# Antibody variants against an archaeal nucleoside 2-deoxyribosyltransferase

The target is nucleoside 2-deoxyribosyltransferase from Archaea.

Target sequence: MADMGCRHKIYLSGPLFSAGEIAWGRELSSFLRERLANAGVQVIWPYELSINQLEPEEIFGENLRALDRCDLMVAILDGPLVDDGTAWEIGRFFLQGKKVLGIRTDIRKAGESERSRVNLMIEFSCLSISSNIDELYSELERQLD

Starting Fv, numbered sequentially along each chain: VH: QVQLQESGPGLVKPSETLSLTCTVSGFSVSNNINHWVRQAPGKGLEWLGVIYFNGLTFYNTPFTSRLTISVDTSKNQFSLKLSSVTAADTAVYYCARQYLTGLAHWGQGTLVTVSS VL: EIVLTQSPDFQSVTPKEKVTITCRASQSVGELLHWYQQKPDQSPKLLIKHIDELQSGIPSRFSGSGSGTDFTLTINSLEAEDAATYYCQQQWVAPQTFGQGTKLEIK

This is the structural model for those sequences.
């Protein structure tokens, strides 16, 4: 394949507060890395950022720099409500004119209405919201083509 | 391969509407973020506006009352209309695709002259 | 709106010399600062995105640096083909703006 840019970066956003959330984020990050290994795409997963011995303000700053240098976001939207840190990051990406691909495997609805899967601010900030990894990957391939 | 091509009249009379179409191939206008940029002869680049994948548009401040950017998904095109033109609107007009970030793909540009 | 001011407006340069072009933003643009090259009678070409990320096919003599409000495009060992106008652009917030341009000519 042509030099597709070892310079494309995907930010994997999602909650990282429980063992289940971390396990899901790890599974998704590993899946994407395996499938994109030869496409010149780097996956940035905040759980892996080294922040030892940093003050909270420095941790926030490092996370913002990583987020801002990414070209595309994959956002895990699972939960009774979408995680507030994830929602904040989605808003920042939308303000910057960047694409967000959501994935929500949670069958519970978290939107304002019966027809909404998530809060409308999040839903309209995402290019798409997939229900599973295969759908997500198909959308991702279209965006990186 | 990605290609963008501007088309439209090269001469427009003052007070009329300048109308341009960007025909694209290699990507879908409806799944992308598409920009218009212009360049007056001998001058720098001037960002005009953008249409997002959700249909939302943002226009540069001087153009908010005169500029409309739209898409035609069936023809894989996006368009620019600039009303009430004057000689100051004489420029080369470019369409451009934002590939992830940055304006990575540009049309060749089309000169539009505003003259009586 | 964020104003980008480039310096210099114009520079006549000798081949193989180092060239530095600056871009100053009226407020922070984070990491969303890009550089374009426009050769005579051609469309602009994206050189660098996110301050320092060189695009595929761009020679390694081009580099970018900076942070916050002050950014620099550097051409090490200028070649004749580098005669062009260079623009910085911010993608931090709409309206997205360009600098006024820096024209380089070969002596």
């Amino acid at each position: 394949m042509a030099d597709m840019g070892c310079r494309h970066k995907i930010y994997l956003s999602g909650p990282l507060f429980s063992a289940g959330e971390i396990a899901w984020g790890r599974e998704l990050s590993s899946f994407l890395r395996e499938r994109l290994a030869n496409a010149g795409v780097q996956v940035i997963w905040p759980y892996e950022l080294s922040i030892n011995q940093l003050e909270p303000e420095e941790i926030f700053g490092e996370n913002l720099r990583a987020l801002d240098r990414c070209d595309l976001m994959v956002a895990i939207l699972d939960g009774p409500l979408v995680d507030d840190g994830t929602a904040w990051e989605i808003g920042r990406f939308f303000l910057q004119g960047k694409k967000v691909l959501g994935i929500r495997t949670d069958i519970r609805k978290a939107g304002e209405s019966e027809r909404s899967r998530v809060n409308l601010m999040i839903e309209f900030s995402c290019l798409s919201i997939s229900s599973n990894i295969d759908e997500l990957y198909s959308e991702l391939e279209r965006q990186l083509d | 391969q990605v290609q963008l091509q501007e088309s439209g009249p090269g001469l427009v009379k003052p007070s009329e509407t300048l109308s341009l179409t960007c025909t694209v191939s290699g990507f879908s206008v409806s799944n992308n973020i598409n920009h218009w940029v212009r360049q007056a002869p001998g001058k720098g680049l001037e960002w005009l506006g953008v249409i997002y994948f959700n249909g939302l548009t943002f226009y540069n401040t001087p153009f908010t009352s005169r500029l409309t950017i739209s898409v035609d998904t069936s023809k894989n095109q996006f368009s620019l209309k600039l009303s009430s033109v004057t000689a100051a609107d004489t420029a080369v007009y470019y369409c451009a695709r934002q590939y992830l970030t940055g304006l990575a793909h540009w049309g060749q540009g089309t000169l539009v002259t505003v003259s009586s | 709106e964020i104003v980008l001011t480039q310096s210099p407006d114009f520079q006549s340069v000798t081949p193989k010399e180092k060239v530095t072009i600056t871009c100053r933003a009226s407020q922070s643009v984070g990491e969303l600062l890009h550089w374009y090259q426009q050769k005579p009678d051609q469309s602009p070409k994206l050189l660098i995105k996110h301050i320092d990320e060189l695009q595929s096919g761009i020679p390694s003599r081009f580099s970018g640096s900076g942070s916050g409000t002050d950014f620099t495009l550097t051409i090490n060992s200028l070649e004749a083909e580098d005669a062009a106008t260079y623009y910085c652009q911010q993608q931090w917030v709409a309206p997205q703006t360009f600098g006024q341009g820096t024209k380089l000519e070969i002596k």

All structures and binding effects described here are computed predictions, not experimental measurements.

## Light-chain loops and the heavy CDR3 edge

Trial 1 makes the change light Q96W in CDR3, where the glutamine has no lasting target contact. Predicted affinity increases greatly, and this variant becomes the parent, the design on which further changes are made. The tryptophan lies against target Q96 and G97, and heavy Y52 gains a hydrogen bond to the target F94 backbone. The large ring probably fills space that glutamine leaves open.

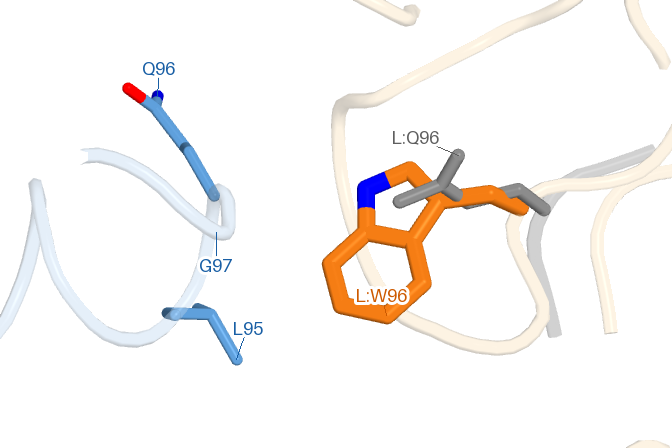
Light Q96W near target L95, Q96 and G97, with the old side chain gray, the new one orange and target residues blue. Only one of the repeated predictions is pictured each time, with dashes for its possible hydrogen bonds; a bond that most other predictions lack is treated as absent in the text.

Trial 2 combines light L32R, E53K and S56K. The leucine rests against target D68, Q96 and K98, the glutamate forms salt bridges with target K9 and R69, and the serine grazes target D3. The combination is predicted to destabilize the complex severely and is dropped. No reliable pose emerges, but repulsion between the added positive charges and the target's basic residues is a plausible cause.

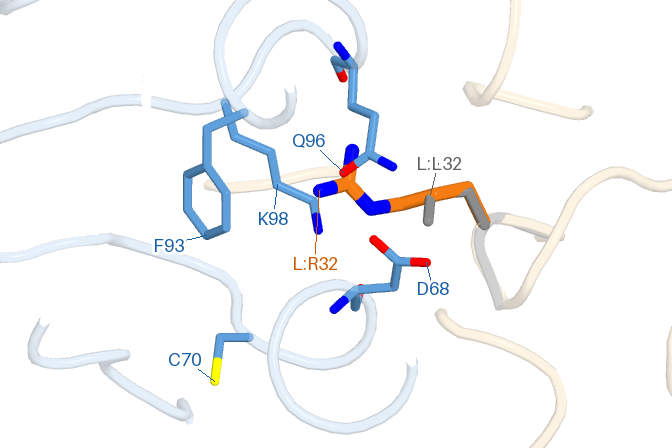
Light L32R, overlaid on the parent's pose, near target D68, Q96 and K98.

Trial 3 introduces heavy Y99T with light K49M and S56T. The tyrosine contacts target H8 and L144, the framework lysine bonds to target H8 and D71, and the serine skims target D3. Predicted affinity is essentially unchanged, so the parent stays. All three replacements make only glancing contacts, suggesting that the aromatic ring and the lysine's salt bridge contribute little overall.

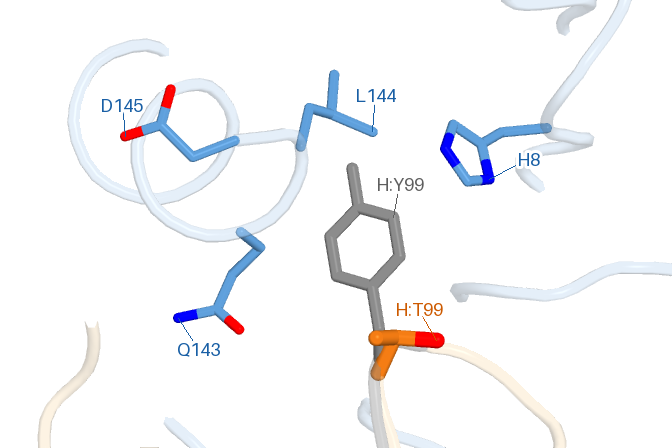
Heavy Y99T near target H8, L144 and D145.

## Heavy CDR2 and neighboring loops

Trial 4 joins heavy F53I and N54Y with light Q91L. The phenylalanine covers target C126 and L127, while the asparagine and glutamine hydrogen-bond to the backbone of target F124 and Q96, respectively. The modelled interaction gets much weaker, and the parent is retained. Heavy I53 reaches only target L127, heavy Y54 meets target F124 and bonds to the C126 backbone, and light L91 makes no hydrogen bond. Reduced packing and the lost light-chain bond may both contribute.

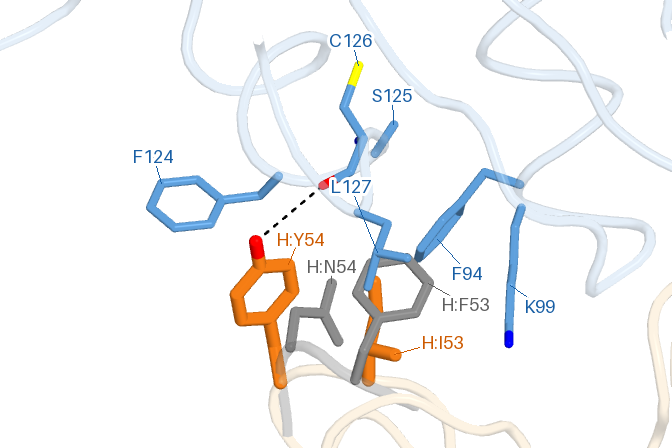
Heavy F53I and N54Y near target F124, C126 and L127.

Trial 5 pairs heavy N32H and Y52F. The asparagine hydrogen-bonds to target K99; the tyrosine sits against target F94 and G97 and bonds to the F94 backbone. The variant is expected to bind about as well as the parent and is not kept. Histidine preserves the bond to target K99, and phenylalanine preserves the ring contacts, so the tyrosine hydroxyl appears dispensable here.

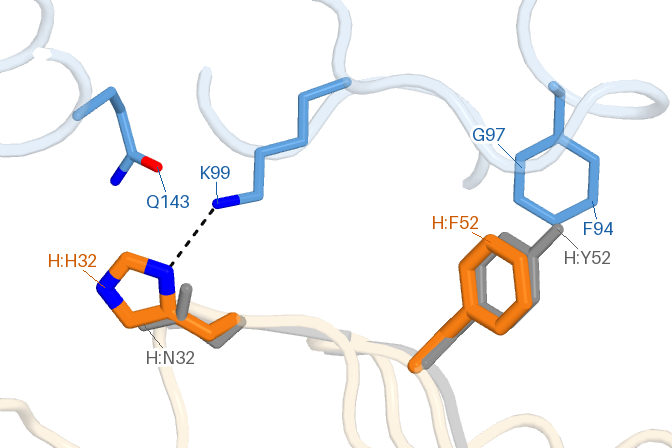
Heavy Y52F and N32H near target F94, G97 and K99.

In trial 6, heavy N54Q lengthens the amide that bonds to the target F124 backbone. The modelled interaction holds steady, and the parent remains. Glutamine makes the same bond, which suggests room for either length.

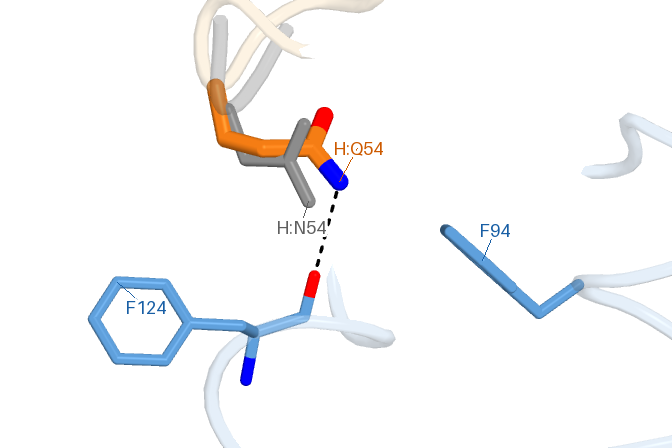
Heavy N54Q near target F94 and F124.

## Heavy CDR3 and the adjoining light-chain surface

Trial 7 tests heavy N31S and Y99M with light K49N. The original residues contact target K99 and Q143, H8 and L144, and H8 and D71, respectively. Predicted affinity stays about level, and the changes are set aside. Heavy S31 and M99 bond to target K99 through their backbones, light N49 loses steady contact, and heavy L100 gains contact with target L72. As in trial 3, the tyrosine and lysine seem replaceable.

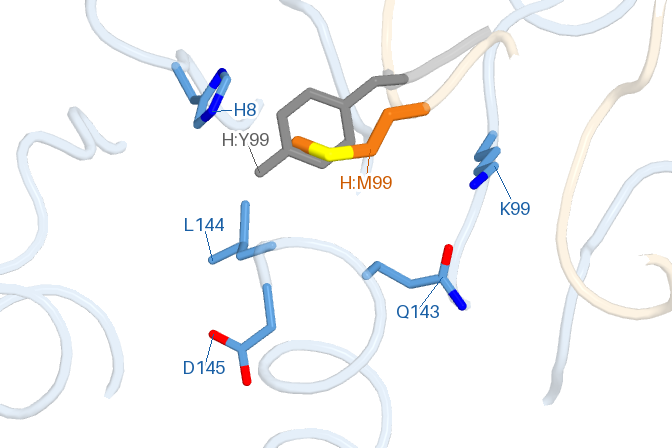
Heavy Y99M near target H8, K99 and L144.

Trial 8, heavy T101K, replaces a threonine that hydrogen-bonds to target D71 and leans on target K98. The variant is expected to be a weaker binder and is discarded. Lysine forms a salt bridge with target D71 and bonds to the R69 backbone, but light H50 loses its bond to target D71, and light L32 its contact with target K98. A long, charged side chain may disturb its neighbors more than the salt bridge repays.

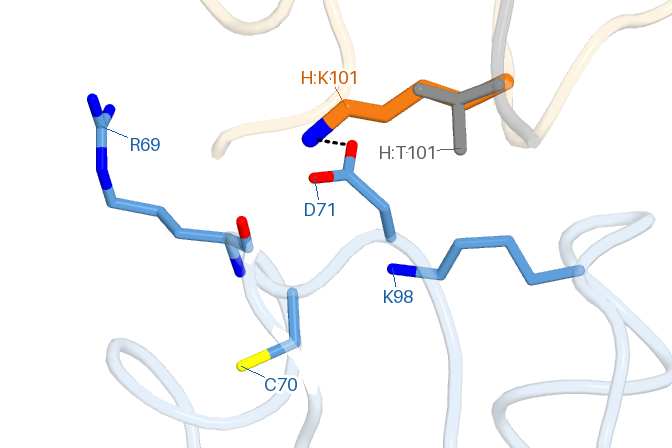
Heavy T101K near target R69, D71 and K98.

Trial 9 combines heavy L100N with light H50D and W96T. The leucine contacts target H8 and D71, the histidine target R69 and D71, and the tryptophan target Q96 and G97. Predicted affinity decreases sharply, leaving the parent in place. The variant cannot be positioned reliably; losing two hydrophobic side chains and placing an acid near target D71 are possible causes.

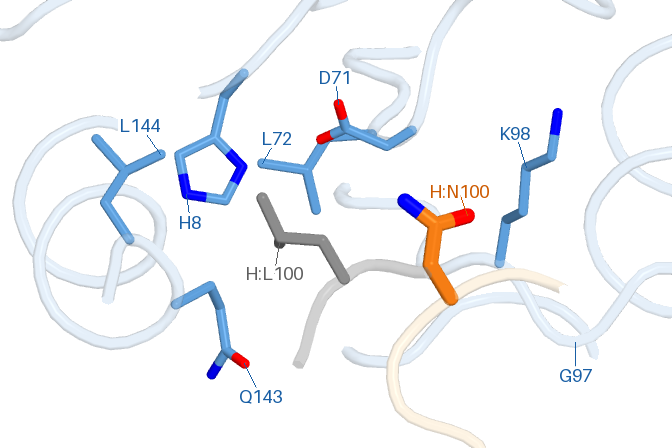
Heavy L100N near target H8, D71 and L72.

Trial 10 makes heavy N32Q with light D52Y and Q91N. The asparagine bonds to target K99, the aspartate forms a salt bridge with target R69, and the glutamine bonds to the target Q96 backbone. These changes are predicted to destabilize the complex and are not carried forward. Both new amides keep their hydrogen bonds, whereas light Y52 finds no stable partner. The lost salt bridge is the likeliest cause, although contacts also shift elsewhere.

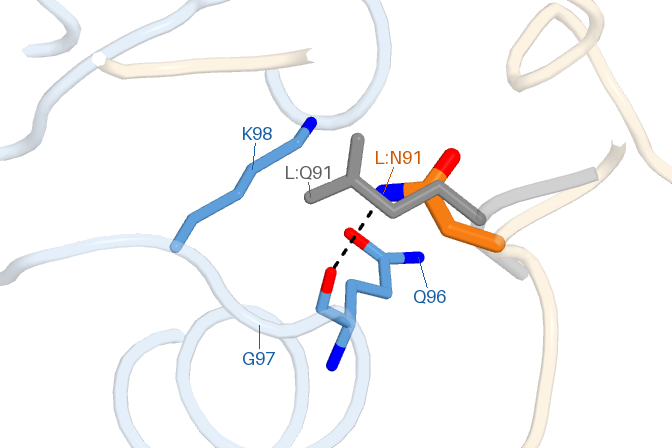
Light Q91N near target Q96, G97 and K98.

Trial 11 pairs heavy F53V and L100T, shrinking the ring against target C126 and L127 and the leucine against target H8 and D71. A far weaker binder is expected, so the parent stands. No dependable pose is available, but both shorter side chains probably give up nonpolar packing.

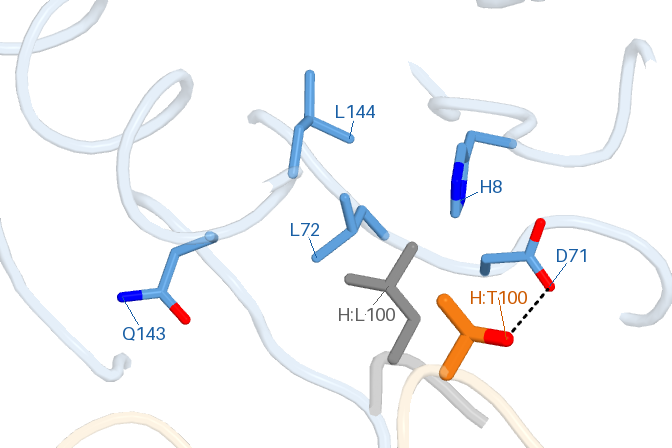
Heavy L100T near target H8, D71 and L72.

## Heavy CDR1 and the two CDR3 loops

Trial 12 introduces heavy N31G and T101N with light A94P. The asparagine bonds to target K99 and Q143, the threonine contacts target D71 and K98, and the alanine only brushes target L95. The modelled interaction gets stronger, and this variant becomes the parent. Heavy G31 keeps its backbone bond to target K99, heavy N101 rests against target D71 and K98, and light P94 sits against target L95. Proline may improve packing and stiffen its loop, but no change is isolated.

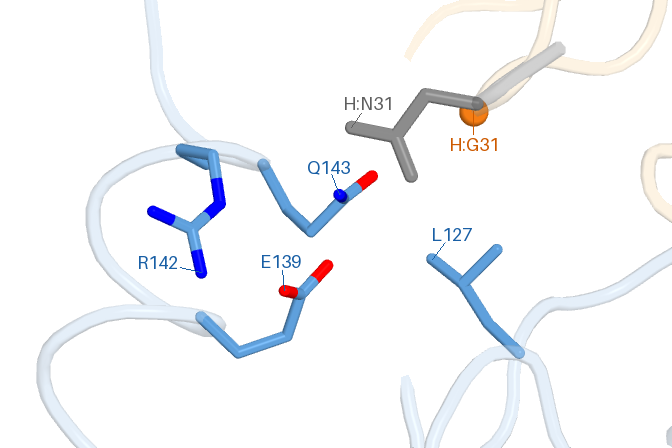
Heavy N31G near target L127, R142 and Q143.

Trial 13 makes heavy G31N and L100V. The glycine's backbone bonds to target K99, and the leucine contacts target H8, D71 and L144. Predicted affinity decreases steeply, and neither change is kept. The pose is too uncertain to assign contacts. Because earlier parents accommodate heavy N31, the shorter reach of valine is the more likely cause.

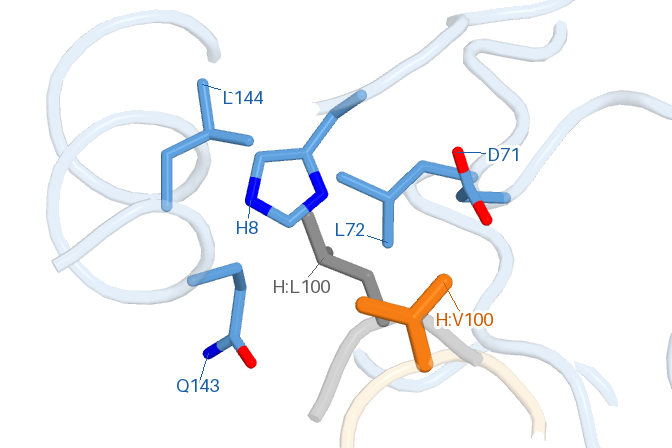
Heavy L100V near target H8, D71 and L144.

Trial 14 combines light Q91N and W92Y. The glutamine bonds to the target Q96 backbone, and the tryptophan lies against target R92. The pair is predicted to stabilize the complex and is adopted. Light N91 keeps the bond, light Y92 only skims target R92, L95 and Q96, and heavy Q98 gains a bond to the target Q96 backbone and contact with G97. Smaller side chains may let the loops settle differently, but other contacts are lost, so the explanation is incomplete.

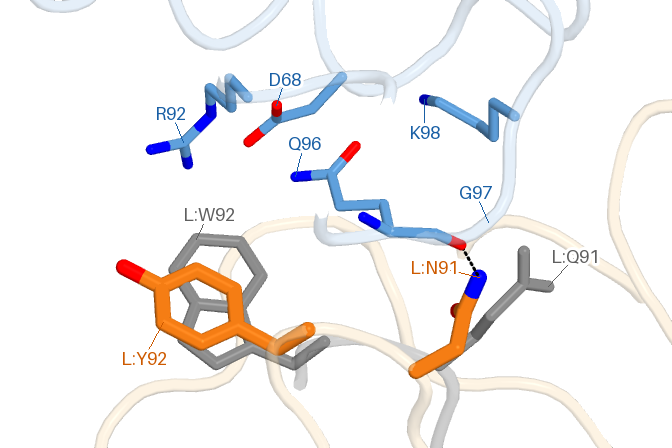
Light W92Y and Q91N near target R92, Q96 and G97.

## The interface as a whole

The trial 14 variant ranks best and is expected to be a much stronger binder than the starting Fv. It carries heavy N31G and T101N with light Q91N, W92Y, A94P and Q96W.

Final sequence: VH: QVQLQESGPGLVKPSETLSLTCTVSGFSVSGNINHWVRQAPGKGLEWLGVIYFNGLTFYNTPFTSRLTISVDTSKNQFSLKLSSVTAADTAVYYCARQYLNGLAHWGQGTLVTVSS VL: EIVLTQSPDFQSVTPKEKVTITCRASQSVGELLHWYQQKPDQSPKLLIKHIDELQSGIPSRFSGSGSGTDFTLTINSLEAEDAATYYCQQNYVPPWTFGQGTKLEIK

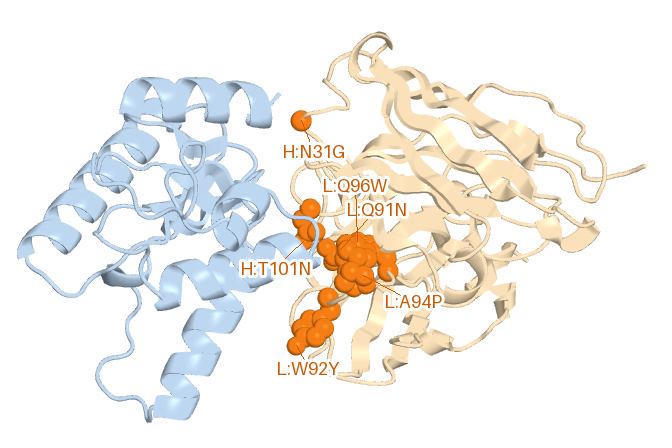
The whole final complex, with the target pale blue, the binder pale orange and side chains that differ from the start as orange spheres.

The predictions favor close packing along target F94 to K99. Tryptophan at light 96 gives the clearest gain, alongside an aromatic ring at heavy 52 and an amide at light 91 that bonds to the target backbone. On either side, they favor phenylalanine at heavy 53, leucine at heavy 100, and acids at light 52 and 53 facing target R69. These flanking preferences rest on combined changes, as do those for glycine at heavy 31, tyrosine at light 92 and proline at light 94.

Heavy 101 appears to suit a compact, neutral polar residue, heavy 54 accepts either amide, and heavy 99 and light 49 tolerate variety. The predictions disfavor shrinking the hydrophobic side chains at heavy 53, heavy 100 and light 96, or adding positive charge near target K9, R69 and K98.